# A minibinder against SH3 domain-binding glutamic acid-rich-like protein

The target was the SH3 domain-binding glutamic acid-rich-like protein of a leaf beetle (Chrysomelidae), or possibly one domain of it.

Target sequence: MVIEVYISLICGNTEIKSRQQRILSILDSKSIKYKIVDISGENNEESKRFMHENATEKGGTMSDPDPKFPLPPQFFNDGSYCGDYNSFDEANELGELKKFLRIEDKAFVEMETGMANKEIEVE

Starting 68-residue minibinder: GYEENLEYVVRVVKSLARQNGKEISFDDVKAFAERFIEDNGLVKVMADDGADEEIYKIQMRAVKELLQ

The target's site combined hydrophobic Leu9, Ile10, Leu24 and Ile36 with polar Lys17, Gln20, Gln21 and Asp28, and offered backbone hydrogen bonds at Tyr34 and Ile36. The binder met it mainly with helix 1, supported by helix 4 and a loop. All structures and effects on binding described here were computed rather than measured. Each binder mutant was compared with the baseline, the best design up to that point.

1. Val12 to Ile and Ser15 to Met, both in helix 1, weakened predicted binding. Ile12 kept valine's contacts with target Leu9 and Ile36, and Met15 added target Tyr34, but binder Tyr8 lost target Leu24. The extra bulk may have unsettled the helix.

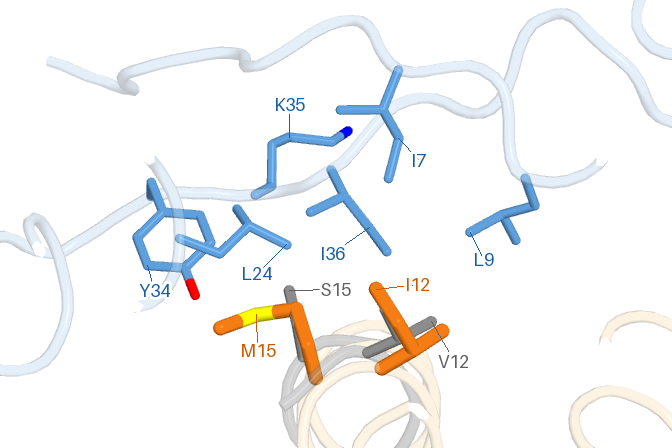
Val12 to Ile and Ser15 to Met (old side chains gray, new orange), with target residues including Leu9, Tyr34 and Ile36 in blue. Dashes in these pictures mark polar contacts in a single prediction; the description keeps to bonds found in a majority of the models.

2. With Tyr8 to Leu, Gln19 to Thr and Asp52 to Leu, the mutant ranked far worse. The original residues had supplied hydrogen bonds to target Gln20 and the Ile36 backbone, and a salt bridge to target Lys17. The mutant could not be placed reliably, leaving each substitution's share unknown.

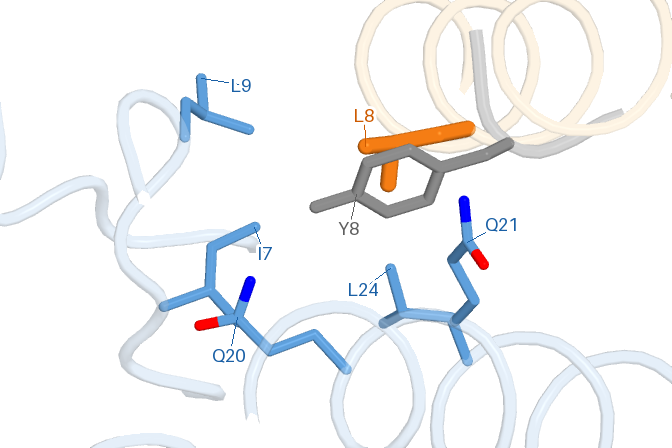
Tyr8 to Leu, with target Gln20, Gln21 and Leu24.

3. Glu4 to Arg and Tyr56 to Phe left computed binding about level. Arg4 gained hydrogen bonds to target Ser18 and Gln21 without evident benefit. In helix 4, Phe56 lay against target Leu9 and Ile10 as tyrosine had, suggesting that the hydroxyl mattered little.

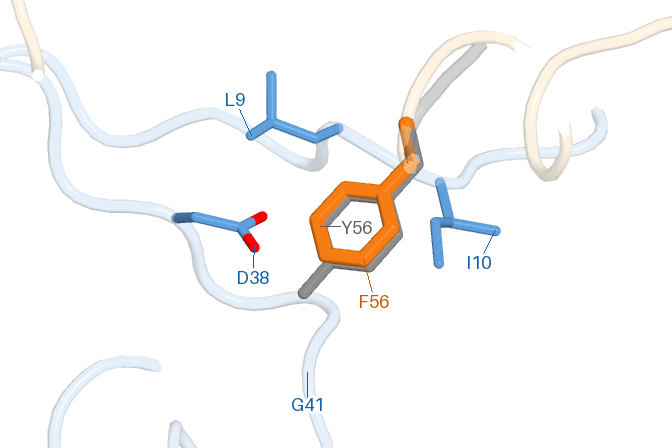
Tyr56 to Phe, with target Leu9 and Ile10.

4. Tyr8 to Met with Gln59 to Ile came out ahead in the prediction and became the baseline. Met8 gave up the hydrogen bond to target Gln20 but packed against it and Leu9, while keeping Gln21 and Leu24. Ile59, in helix 4, rested on target Leu9, which glutamine had only grazed. Either could have helped by covering hydrophobic surface.

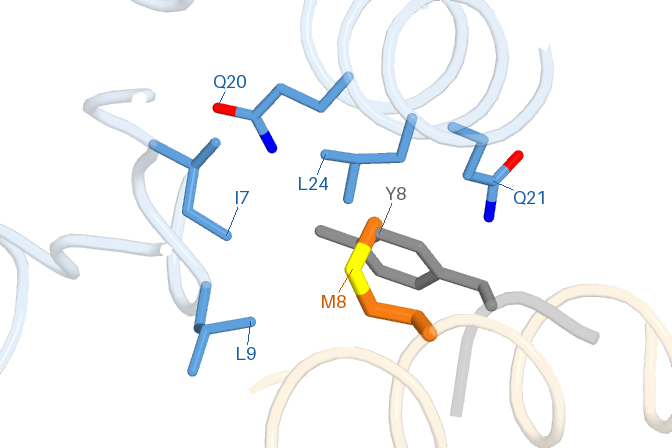
Tyr8 to Met, with target Leu9, Gln20, Gln21 and Leu24.

5. Computed binding went down with Glu4 to Arg and Glu53 to Asp. Arg4 engaged target Gln21, and the shorter Asp53 still touched target Ile10, so the contacts did not explain the decline.

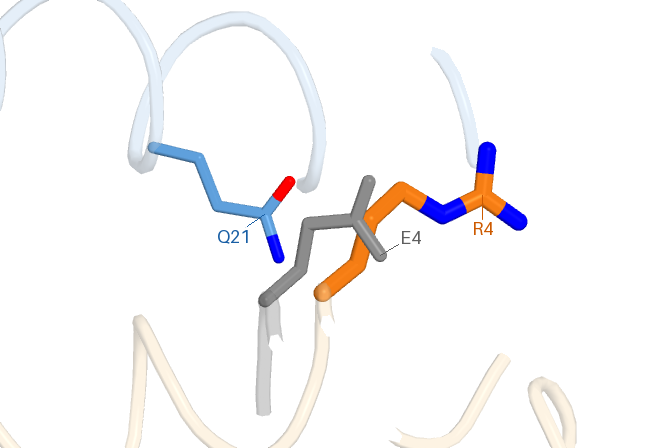
Glu4 to Arg, with target Gln21.

6. Arg11 to Leu and Ser15 to Ala together outperformed the baseline in silico and were carried forward. Position 11 lost its salt bridge to target Asp28 but packed against target Leu24, Ser25 and Asp28. Ala15 gave up a hydrogen bond to the target's Ile36 backbone and sat against Tyr34 and Ile36. Binder Glu4 and Glu7 gained hydrogen bonds to target Gln21, while binder Met8 and Ile59 left target Leu9. The smaller, nonpolar pair may have let helix 1 settle differently.

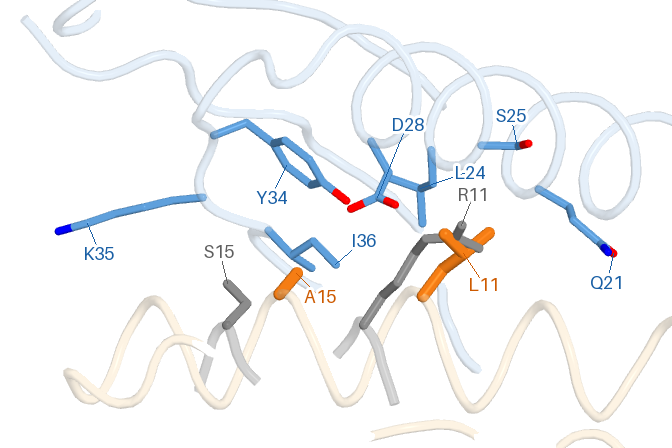
Arg11 to Leu and Ser15 to Ala, with target Leu24, Asp28, Tyr34 and Ile36.

7. Ala15 to Leu and Arg18 to Leu made predicted binding far weaker, and no dependable bound structure emerged. Leucine plausibly crowded alanine's place against target Tyr34 and Ile36, and at position 18 it lacked arginine's donor groups for bonding to the target's Tyr34 backbone.

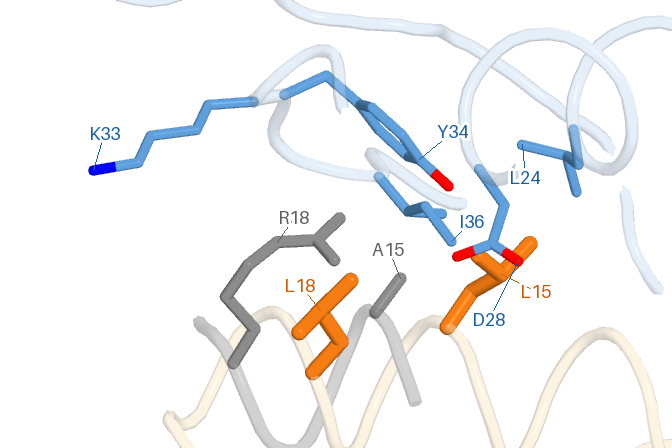
Ala15 to Leu and Arg18 to Leu, with target Tyr34 and Ile36.

8. The mutant combining Lys14 to Ile, Arg18 to Val and Asp49 to Arg came out far behind in the prediction. It lost, respectively, a salt bridge to target Asp28 and hydrogen bonds to target Tyr34 and Lys17. Binder positions 8, 11 and 12 also lost packing, as though the polar links had held helix 1 in place.

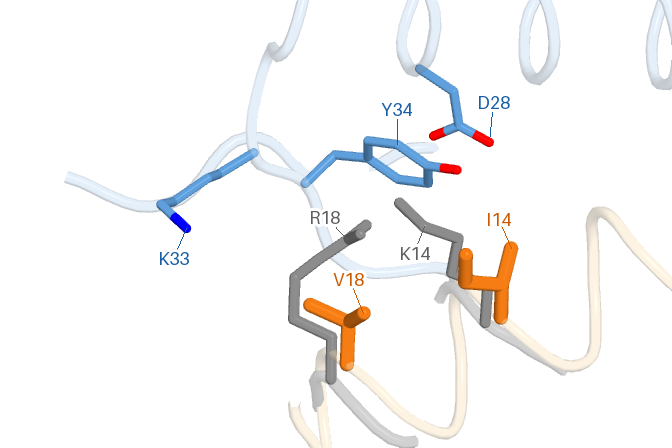
Arg18 to Val and Lys14 to Ile, with target Asp28, Lys33 and Tyr34.

9. Arg18 to Asn with Gln19 to Tyr underperformed in silico. Asn18 made no lasting contact, and Tyr19 kept only the packing against target Lys35. The hydrogen bonds to the target backbone at Tyr34 and Ile36 disappeared, a likely cause of the decline.

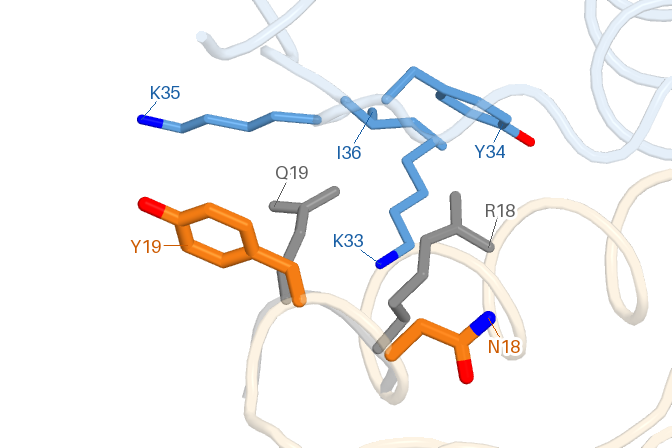
Gln19 to Tyr and Arg18 to Asn, with target Tyr34, Lys35 and Ile36.

10. The ranking hardly moved with Leu16 to Met and Asp49 to Arg. Position 16 still only brushed the target. Loop residue 49 lost its backbone hydrogen bond to target Lys17, while binder Glu23 gained a salt bridge to target Lys33. This tolerance of Arg49 pointed to positions 14 and 18 as the likelier trouble in mutant 8.

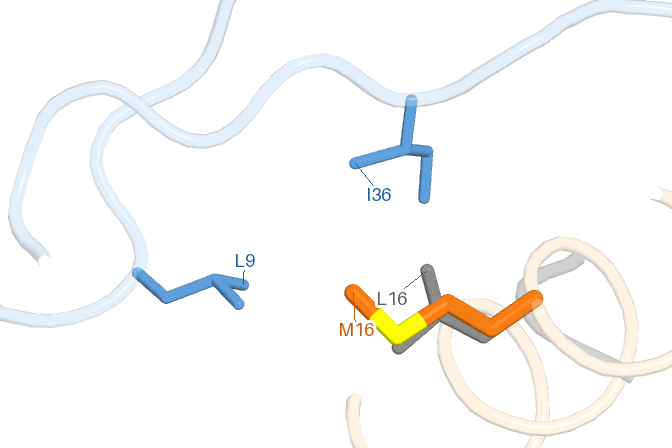
Leu16 to Met, with target Leu9 and Ile36.

11. Glu4 to Asn, Lys14 to Ile and Ala15 to Ile sent computed binding sharply down. Ile15 reached target Leu24, but binder Met8 lost that contact and binder Leu11 left target Ser25 and Asp28. Position 4's hydrogen bond and position 14's salt bridge also vanished. Bulk at position 15 was again a suspect, though not isolated.

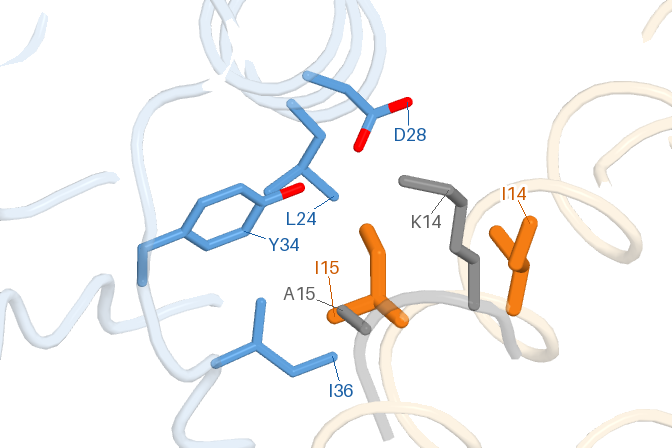
Ala15 to Ile and Lys14 to Ile, with target Leu24, Asp28 and Ile36.

12. Predicted binding was stronger with Met8 to Trp, Gly50 to Asp and Ala62 to Ile, and all three entered the baseline. The broad indole of Trp8 kept target Gln21 and Leu24 and recovered Leu9 and Gln20, while binder Glu23 paired with target Lys33. Positions 50 and 62 had no lasting target contact before or after, so Trp8 was the likeliest contributor, although indirect effects remained possible.

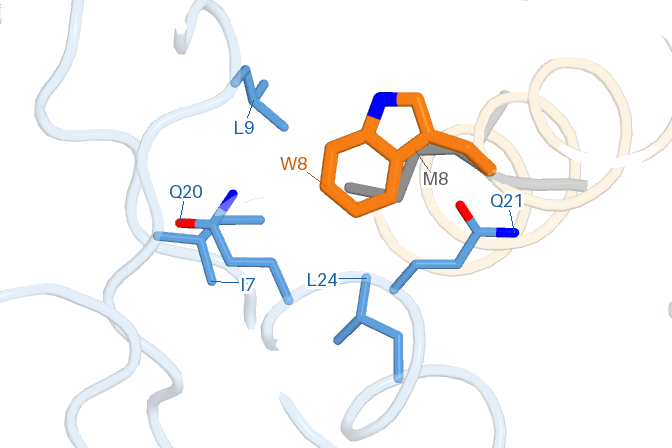
Met8 to Trp, with target Leu9, Gln20, Gln21 and Leu24.

13. Leu11 to Lys with Phe26 to Arg ranked worse. Lys11 formed a salt bridge to target Asp28 and a hydrogen bond to target Ser25, but binder Lys14 lost its packing on Asp28, and binder Glu4 and Glu7 their bonds to target Gln21. Arg26 made no sustained contact; replacing this helix 2 phenylalanine may have disturbed the binder's own packing.

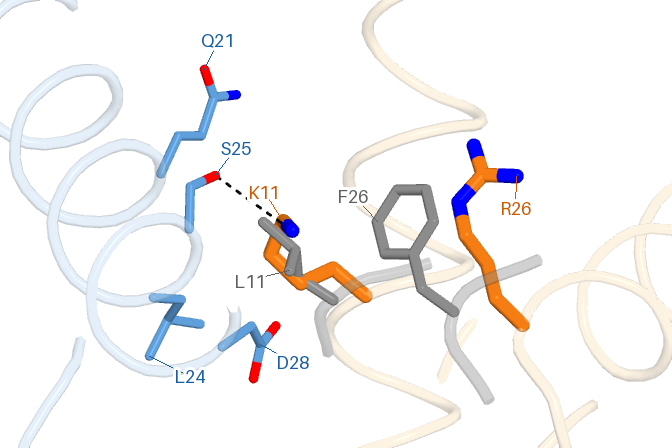
Leu11 to Lys and Phe26 to Arg, with target Leu24, Ser25 and Asp28.

14. Glu7 to Gln and Glu23 to Asn roughly tied with the baseline in the prediction and were not kept. Gln7 preserved the hydrogen bond to target Gln21 without a charge. Loop residue Asn23 lost the salt bridge to target Lys33, which therefore seemed dispensable.

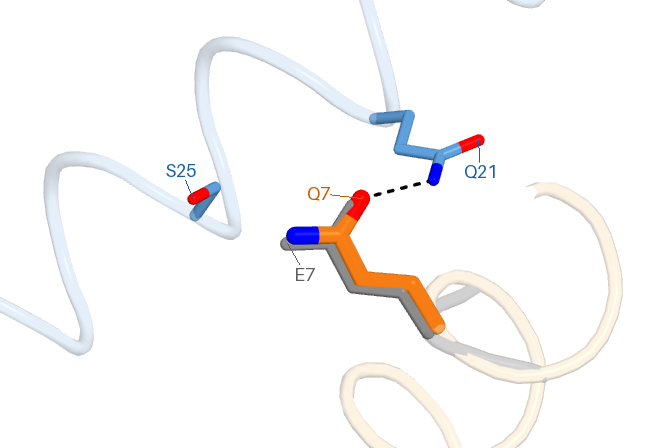
Glu7 to Gln, with target Gln21 and Ser25.

15. With Val12 to Phe and Asp52 to Glu, the mutant greatly underperformed in silico. Phe12 additionally reached target Ile7 and Leu24, but binder Trp8 lost Leu24 and binder Leu11 lost target Asp28, consistent with a ring wedging the helix aside. Glu52 touched target Ile10 and Cys11 and, despite retaining the charge, lost the salt bridge to target Lys17.

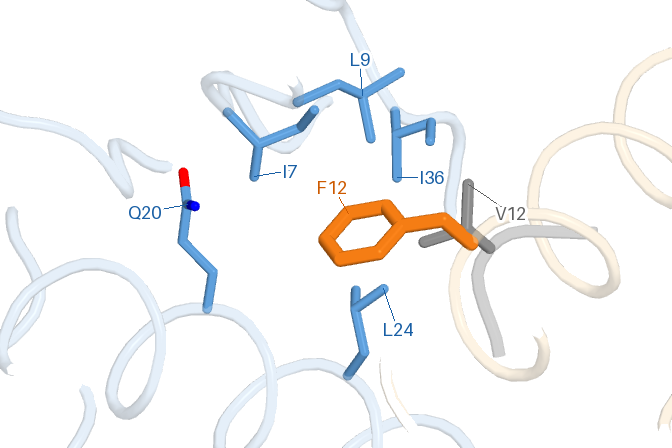
Val12 to Phe, with target Ile7, Leu9, Leu24 and Ile36.

16. Glu4 to Leu and Gln19 to Val gave weaker predicted binding. Leu4 kept the backbone hydrogen bond to target Gln21. Val19 still touched target Lys35 but lost both packing and hydrogen bonding to target Ile36, probably the costlier change.

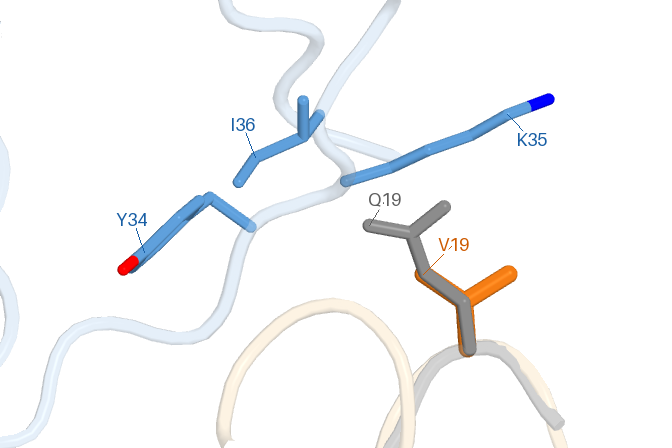
Gln19 to Val, with target Tyr34, Lys35 and Ile36.

Mutant 12 was the best design overall and ranked far better than the start, with a confidently predicted interface. It carried Tyr8 to Trp, Arg11 to Leu, Ser15 to Ala, Gly50 to Asp, Gln59 to Ile and Ala62 to Ile.

Final sequence: GYEENLEWVVLVVKALARQNGKEISFDDVKAFAERFIEDNGLVKVMADDDADEEIYKIIMRIVKELLQ

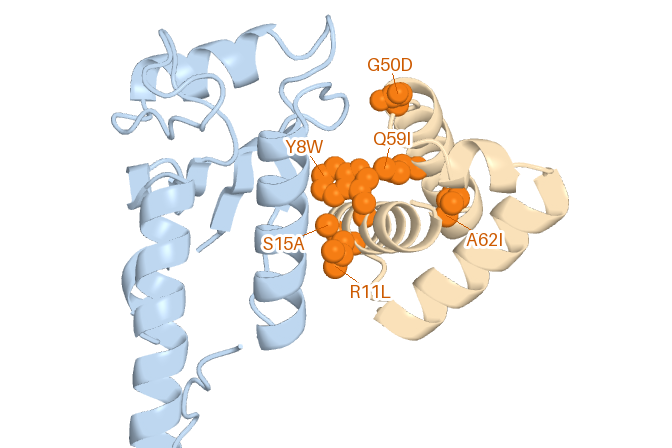
The final complex, with the target pale blue, the binder pale orange and side chains differing from the start as orange spheres.

Against this target, the predictions favored a closely fitted nonpolar face on binder helix 1: a broad side chain such as Trp at position 8, Leu at 11, compact Val at 12 and small Ala at 15. Around that face they favored long polar side chains, with binder Lys14 pairing with target Asp28, and binder Arg18 and Gln19 reaching the target backbone at Tyr34 and Ile36. In helix 4, the best design kept Asp52 opposite target Lys17 and an aromatic ring at 56 against target Leu9 and Ile10.

Since substitutions always came in groups, these preferences remained inferences. The predictions disfavored mutants that enlarged position 12 or 15 or removed the polar links at 14, 18, 19 or 52, even when the new side chains touched more of the target.